# Side-chain edits in a nanobody designed against UDP-N-acetylenolpyruvoylglucosamine reductase

The target was the FAD-binding PCMH-type domain of UDP-N-acetylenolpyruvoylglucosamine reductase from Methylorubrum extorquens.

Target sequence: RVGGPAQVLFSPADEADLSAFLAALDPSVPVTVIGLGSNLIVRDGGIPGVTIRLGGKAFGSVEIDGETIRSGTAVPDMRLAKAAAEASLDGLAFFRGIPGSVGGALRMNAGAHGGETTDVLVEVRGIDRKGEVHRFTHAEMGFRYRHSSAPDDVIFTGATFRGRPGDREAIEAEMERVTAAREAAQPI

Starting nanobody, numbered sequentially along the chain: QVQLVESGGGLVQAGGSLRLSCAASGRTSSITDMGWFRQAPGKEREFVAAIILKKGRTYYADSVKGRFTISRDNAKNTVYLQMNSLKPEDTAVYYCAAIDDALLDSDGGFEMNYWGQGTQVTVSS

Here is the predicted structure of the unmutated complex.
Amino acid sequence: RVGGPAQVLFSPADEADLSAFLAALDPSVPVTVIGLGSNLIVRDGGIPGVTIRLGGKAFGSVEIDGETIRSGTAVPDMRLAKAAAEASLDGLAFFRGIPGSVGGALRMNAGAHGGETTDVLVEVRGIDRKGEVHRFTHAEMGFRYRHSSAPDDVIFTGATFRGRPGDREAIEAEMERVTAAREAAQPI
Amino acid sequence: QVQLVESGGGLVQAGGSLRLSCAASGRTSSITDMGWFRQAPGKEREFVAAIILKKGRTYYADSVKGRFTISRDNAKNTVYLQMNSLKPEDTAVYYCAAIDDALLDSDGGFEMNYWGQGTQVTVSS
């Protein structure tokens, strides 16, 4: 048991572990979520409350079944794009141009190169501060410009996307164009 | 480098209409989104409307839906905000803003990359 109230780092093993932790946690304690592969910088003086780090296979895996892509929310957006392309699923190449992870893209309806998260999302799974699992349909996510309407205190744990079968080489070429455009415009 | 210049602001009576324009110049080829934000005195800047240039999808704040329309003239690199049925609470400085696809930050956040100087809209009773 580490000292100091208010500054605790928790790395749940899976959704059941996260659910149990949240159910036992005083709801007045602030929670900040960070993901695997995030470049989040801890502020001087620490983060008040509990910081939850999502990672591992439970939150960082991508599973593909036909046209359906199931992703943990700690998966980097670029890796989601790569996994879809390797499975010959079109429509997700724009994620190659989005920094951060799937969880952030869900919060922000993130977009690049004319694509947006709302274009391909089927549903989102999350856990509330009582430890209860919620599923949000595409409509219930309430996507708006760089925003979604899901409650701020629900921690997203997974998302289901649908791709469109396509030619793998063409999809990978699109991801390379996205990458090249970003690199060409950045200062040296 | 992109520059955004707003025009079309002014004084109008409640129930009236104004049309704002925002002309983009410079290296505009990677601009993917353009939109309008507004800020009333003593309040935070708030979203009004946006357009995804490649596919034409538009978004509106709830407070302006049905009254405001965002559109684009691709030949002129210009976006417009048609404001109808204006109310005194629409009084604000209106800012044009744009996202450059090549400048998306690595922090996982999405902030507008370019801002205009703003144009005052005043709606009197």

All structures and binding outcomes described here were predicted by computation, with no experimental measurements behind them.

## 1. S106D

Binder S106, in CDR3, only grazed target P99. Per the model, S106D probably left recognition of the target intact. The aspartate hydrogen-bonded to target N39 through both side chain and backbone, but these additions brought no clear benefit, and the starting design remained the baseline.

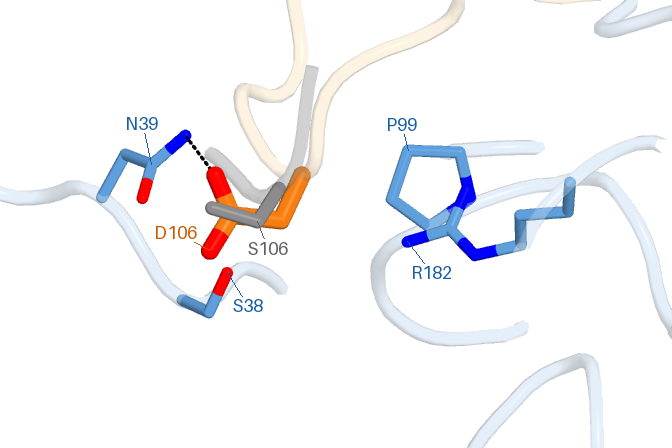
S106D near target S38, N39, P99 and R182, with the old side chain gray, the new one orange and target residues blue. The close-ups each come from a single predicted structure, whose polar contacts are dashed; the text goes by what most predictions agree on, which may be fewer bonds.

## 2. R57M+D101V

In CDR2, R57 formed salt bridges with target E116 and D119. In CDR3, D101 packed on target A112 and H113 and hydrogen-bonded to the H113 side chain and backbone. R57M+D101V gave a worse predicted binder and was discarded.

M57 hardly reached E116, and V101 traded its predecessor's contacts for a backbone hydrogen bond to target R182. Binder K55 also loosened its hold on target G114 and E116. Removing a positive charge beside acidic residues plausibly hurt, although neither edit was tested alone.

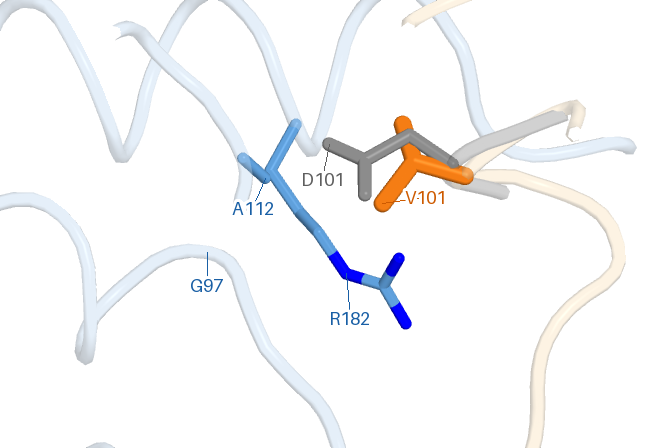
D101V near target G97, A112 and R182, with the old binder laid onto the new pose.

## 3. L104K+F110G

Within CDR3, L104 lightly touched target G97, P99, G111, A112 and R182, while F110 packed on target M108, A110 and R146. The predicted consequence of L104K+F110G was improved binding, and this mutant became the baseline.

K104 hydrogen-bonded to the G111 backbone and packed on A112, despite lying near the like charge of R146. G110 kept only a faint contact with R146, and binder M112 now packed on target Y145. The lysine may have anchored the loop while the glycine made room, but their contributions were not separated.

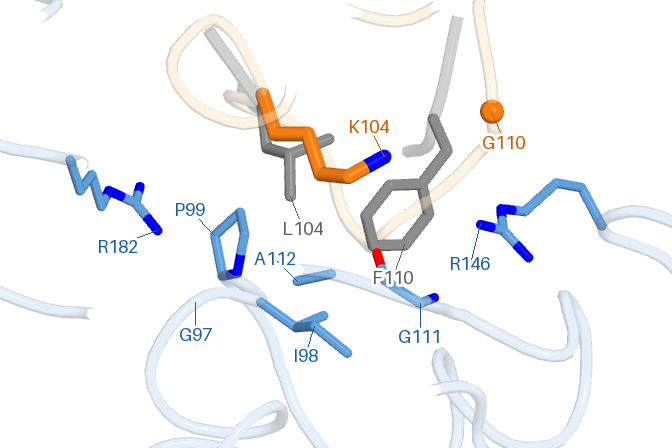
L104K+F110G near target G97, I98, P99, G111, A112, R146 and R182.

## 4. D33E+K104S

D33, in CDR1, packed on and hydrogen-bonded to target Y145 and formed a salt bridge with R146. Binder K104 engaged target G111 and A112. With D33E+K104S, predicted binding suffered, and the baseline was kept.

E33 preserved the polar contacts but no longer packed on Y145. S104, probably too short to reach G111, merely brushed target R182. Either loss could have caused the decline.

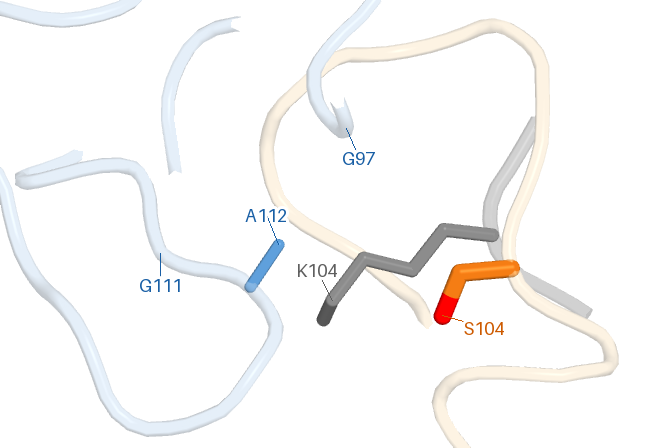
K104S near target G97, G111 and A112.

## 5. K104R

Binder K104 hydrogen-bonded to the target G111 backbone and packed on A112. Predicted affinity was maintained with K104R, so the lysine stayed. Arginine kept the G111 bond and the proximity to target R146, lost the A112 packing, and made backbone hydrogen bonds to target R182 and Q186. Either long hydrogen-bond donor apparently suited this site.

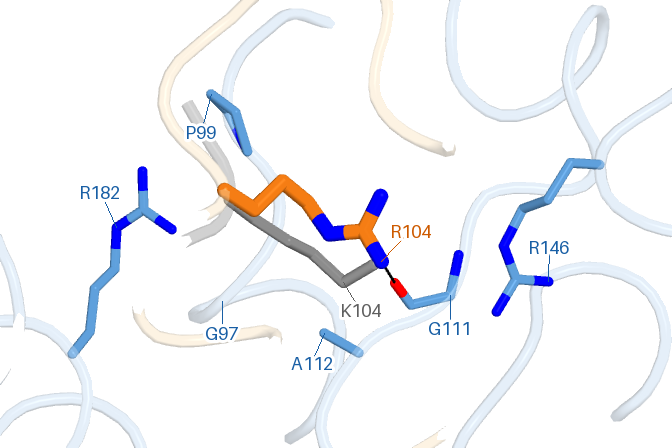
K104R near target G97, P99, G111, A112, R146 and R182.

## 6. D105N+G108S

In CDR3, D105 made marginal contact with target P99, and G108 with target M108 and A110. According to the model, D105N+G108S probably preserved recognition. Neither new residue touched the target steadily, suggesting that these positions contributed little. The baseline was unchanged.

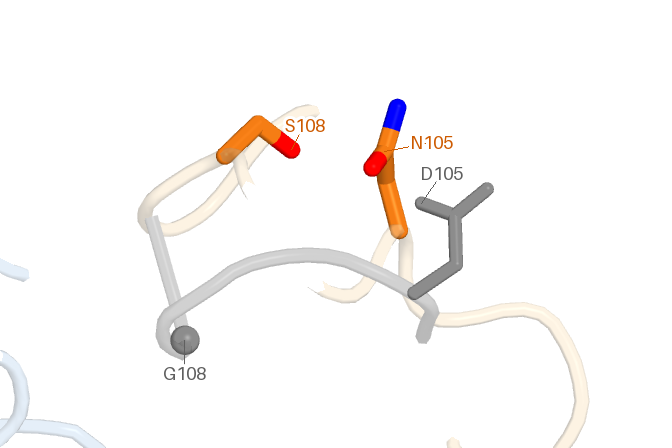
D105N+G108S, with the old binder laid onto the new pose and no target residue close enough to draw.

## 7. D105E

Binder D105 lay at the fringe of target P99. D105E produced no predicted change in binding and was not retained. The longer acid skimmed target R182 without forming a salt bridge, again suggesting a peripheral position. Elsewhere, binder T32 packed on target H113.

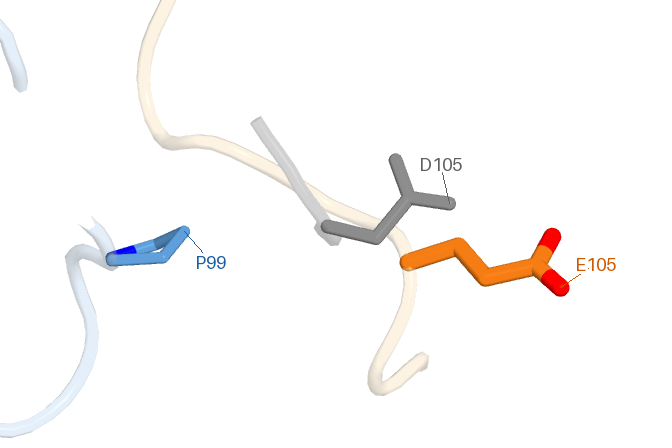
D105E near target P99.

## 8. D101T+D107I

Binder D101 engaged target A112 and H113, whereas D107, also in CDR3, had no steady partner. Binding was predicted to hold after D101T+D107I, and the baseline stood.

T101 kept the A112 packing and the hydrogen bond to the H113 backbone. I107 packed on target P99, and binder T32 on H113. However, binder A102 lost its packing on target A185, and K104 its bond to target G111, so gains and losses may have cancelled.

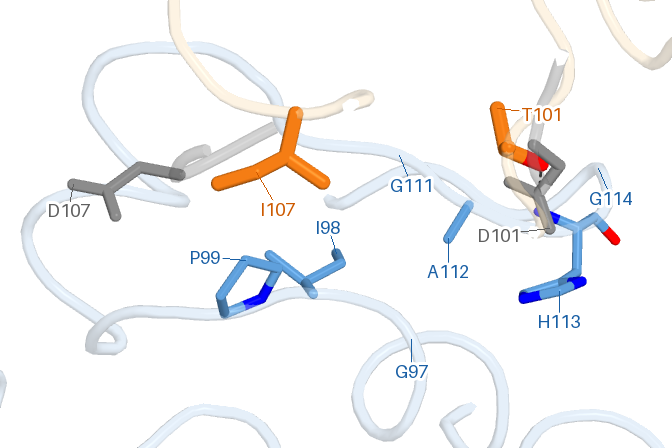
D101T+D107I near target G97, I98, P99, G111, A112, H113 and G114.

## 9. A102G

A102, in CDR3, packed on target A185 and made a backbone hydrogen bond to Q186. Computed binding was essentially unaffected by A102G, which was not adopted. Glycine retained only a trace of the A185 contact, and binder D101 stopped packing on target A112. The alanine's methyl group thus seemed dispensable.

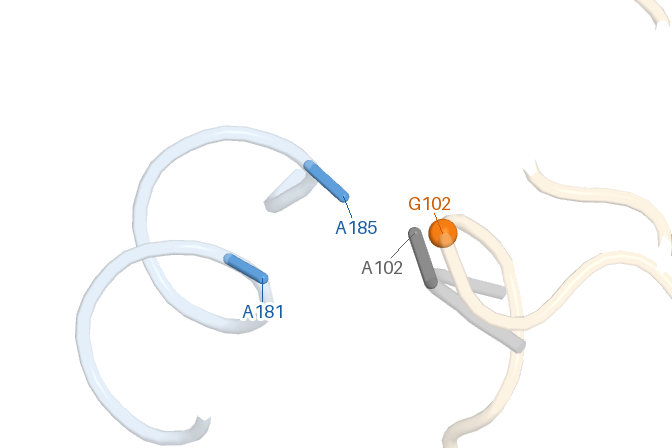
A102G near target A181 and A185.

## 10. D101T

Binder D101 packed on target A112 and H113 and hydrogen-bonded to the latter. Predicted affinity stayed about level with D101T alone, leaving the baseline in place.

This time threonine scarcely touched H113, and the A102 packing on target A185 and the K104 bond to target G111 again disappeared. The contacts did not explain this tolerance, which suggested that these CDR3 interactions were not essential.

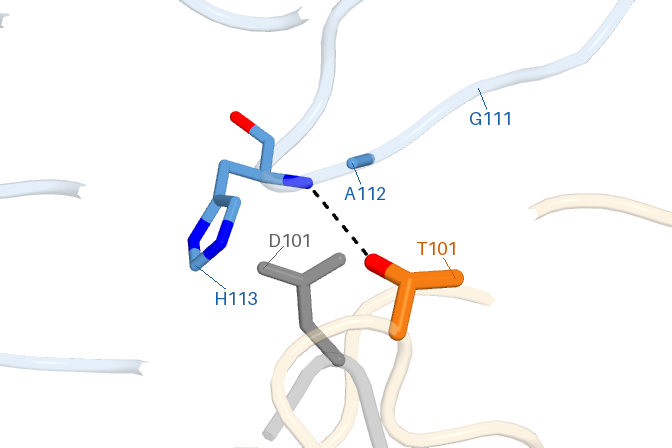
D101T near target G111, A112 and H113.

## 11. I52V

I52, in CDR2, packed on target G114 and E116. Per the model, I52V probably impaired recognition, and isoleucine was kept. Valine, one carbon smaller, still met G114 but no longer packed on E116. The position apparently required a close fit against this target loop.

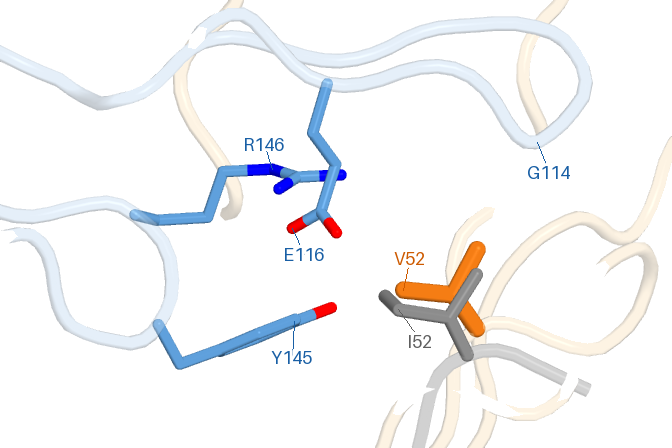
I52V near target G114, E116, Y145 and R146.

## 12. G110L

Binder G110 made only glancing contact with target R146. G110L yielded a binder predicted to match the baseline, and glycine remained. Leucine packed on target M108, while binder M112 lost its packing on target Y145. As with the original phenylalanine, bulk here coincided with the absence of that M112 contact, so one interaction may have replaced the other.

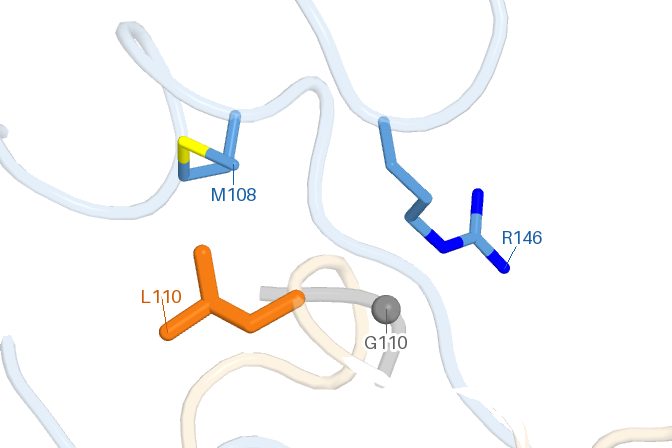
G110L near target M108 and R146.

## 13. I52R

Binder I52 rested against target G114 and E116. The consequence of I52R was far worse predicted binding, and the edit was discarded.

Arginine formed a salt bridge with E116, hydrogen-bonded to the target N109 backbone and packed on G111, E116 and Y145. Yet binder K55 lost its salt bridge and packing with E116, and D33 its salt bridge with target R146. The long, charged side chain probably crowded the site and competed with K55, and new contacts from binder S30, I99 and D101 did not compensate.

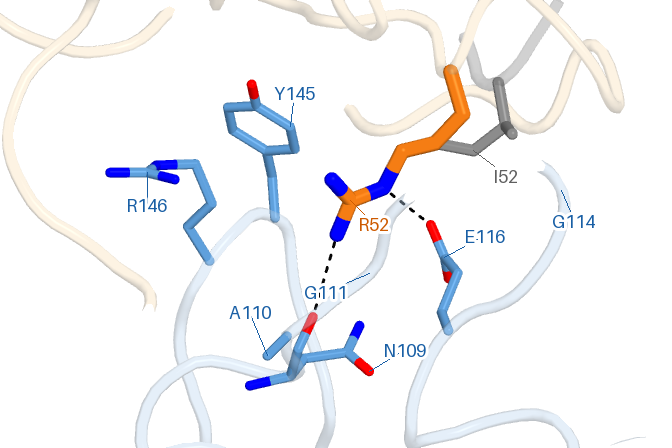
I52R near target N109, A110, G111, G114, E116, Y145 and R146.

## 14. Y59I

Y59, in CDR2, hydrogen-bonded to target N109 and E116 and packed on E116, R144 and Y145. With Y59I, predicted binding suffered severely, and the baseline was retained. The model could not place the mutant reliably, so no new contacts could be assigned. Isoleucine lacks both the ring and the hydroxyl with which tyrosine appeared to bridge these target loops.

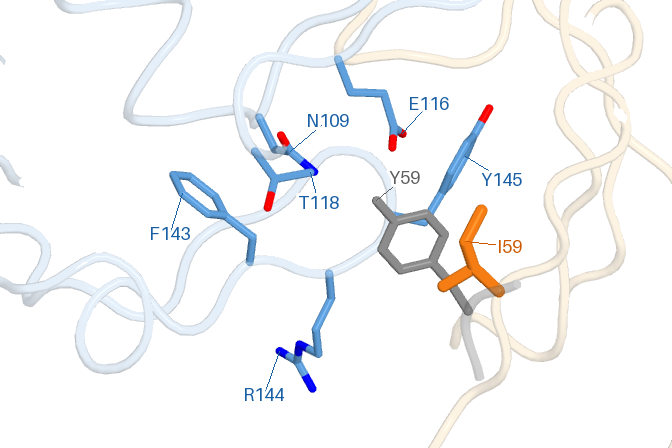
Y59I near target N109, E116, T118, F143, R144 and Y145.

## 15. D33N+S106D

Binder D33 engaged target Y145 and R146, and S106 grazed target P99. Predicted affinity worsened with D33N+S106D, and neither edit was kept.

N33 still hydrogen-bonded to Y145 but lost the packing and the R146 salt bridge, while D106 remained marginal. Binder G108 gained a backbone hydrogen bond to R146, but D101, A102 and K104 lost contacts. Since S106D alone had been neutral in the starting design, removal of the charge at position 33 was the likelier cause.

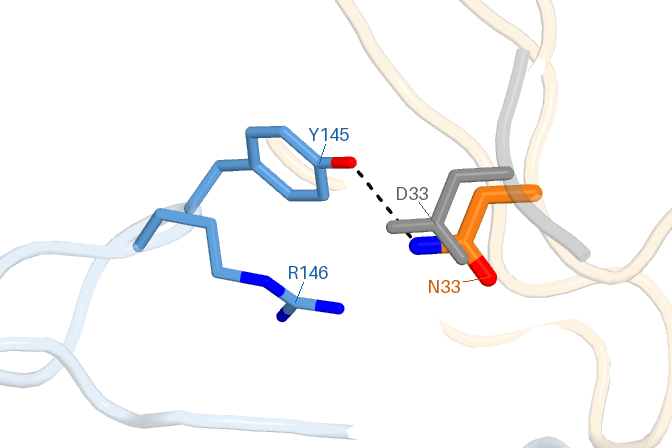
D33N near target Y145 and R146.

## 16. Y59F+D101S

Binder Y59 linked target N109 and E116 with R144 and Y145, while D101 met target A112 and H113. Per the model, Y59F+D101S probably impaired recognition greatly, so the baseline stayed.

No dependable binding pose emerged. Phenylalanine keeps the ring but cannot make the hydroxyl's hydrogen bonds. Because position 101 had tolerated threonine, suspicion fell on the missing hydroxyl, although this mutant did not isolate it.

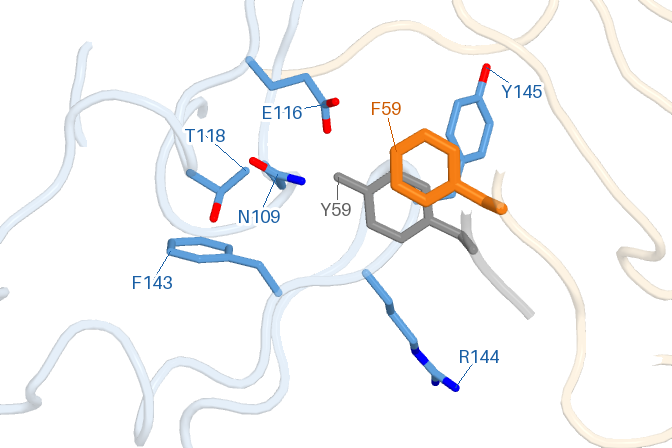
Y59F near target N109, E116, T118, F143, R144 and Y145.

## 17. T32S

T32, in CDR1, lightly touched target H113 and G114. T32S gave a better predicted binder and became the baseline. Serine made no steady target contact, binder D101 lost its hydrogen bond to the H113 side chain, and K104 no longer lay close to target R146. Relief of that repulsion may have helped, but the contacts offered no firm explanation.

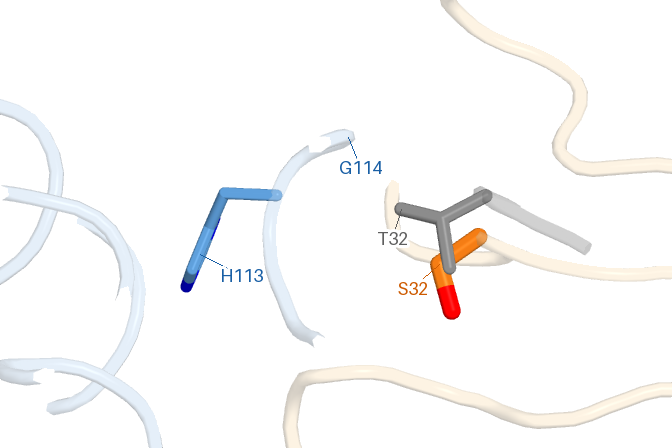
T32S near target H113 and G114.

## The best design and what the target favored

The best design carried T32S+L104K+F110G. It had a confidently modelled interface and was predicted to bind far better than the starting nanobody.

Final sequence: QVQLVESGGGLVQAGGSLRLSCAASGRTSSISDMGWFRQAPGKEREFVAAIILKKGRTYYADSVKGRFTISRDNAKNTVYLQMNSLKPEDTAVYYCAAIDDALKDSDGGGEMNYWGQGTQVTVSS

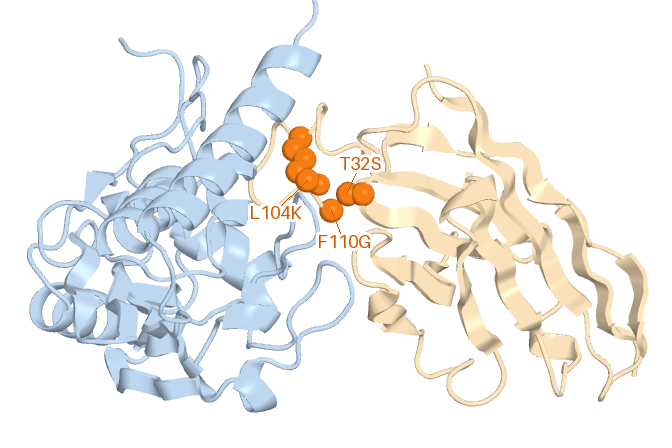
The whole final complex, with the target pale blue, the binder pale orange and side chains that differ from the start as orange spheres.

The predictions favored an interface carried by CDR2 and D33, set against the target loops spanning N109 to E116 and R144 to R146. Binder position 59 appeared to need tyrosine, with its ring for packing and probably its hydroxyl for target N109 and E116. Position 52 favored isoleucine, which fitted against target G114, E116 and Y145 without adding charge. Position 33 was best served by aspartate facing target Y145 and R146, although its replacements were tested only alongside other edits.

Around this core, binder K55 and R57 complemented target E116 and D119, D62 paired with target R144, and F47, A50 and M112 packed on target Y145. Most of these binder residues were never varied, so their importance was inferred from the structures.

CDR3 was more permissive. Lysine or arginine served at position 104, reaching the target G111 backbone, and glycine or leucine at 110, while modest changes at 101, 102 and 105 to 108 mostly mattered little. In CDR1, serine was preferred to threonine at 32.

The predictions argued against replacing binder Y59, shrinking I52 or introducing a long charged residue there, and, less certainly, neutralizing D33 or R57. Added contacts were not enough in themselves, particularly when they displaced the existing charge pairs.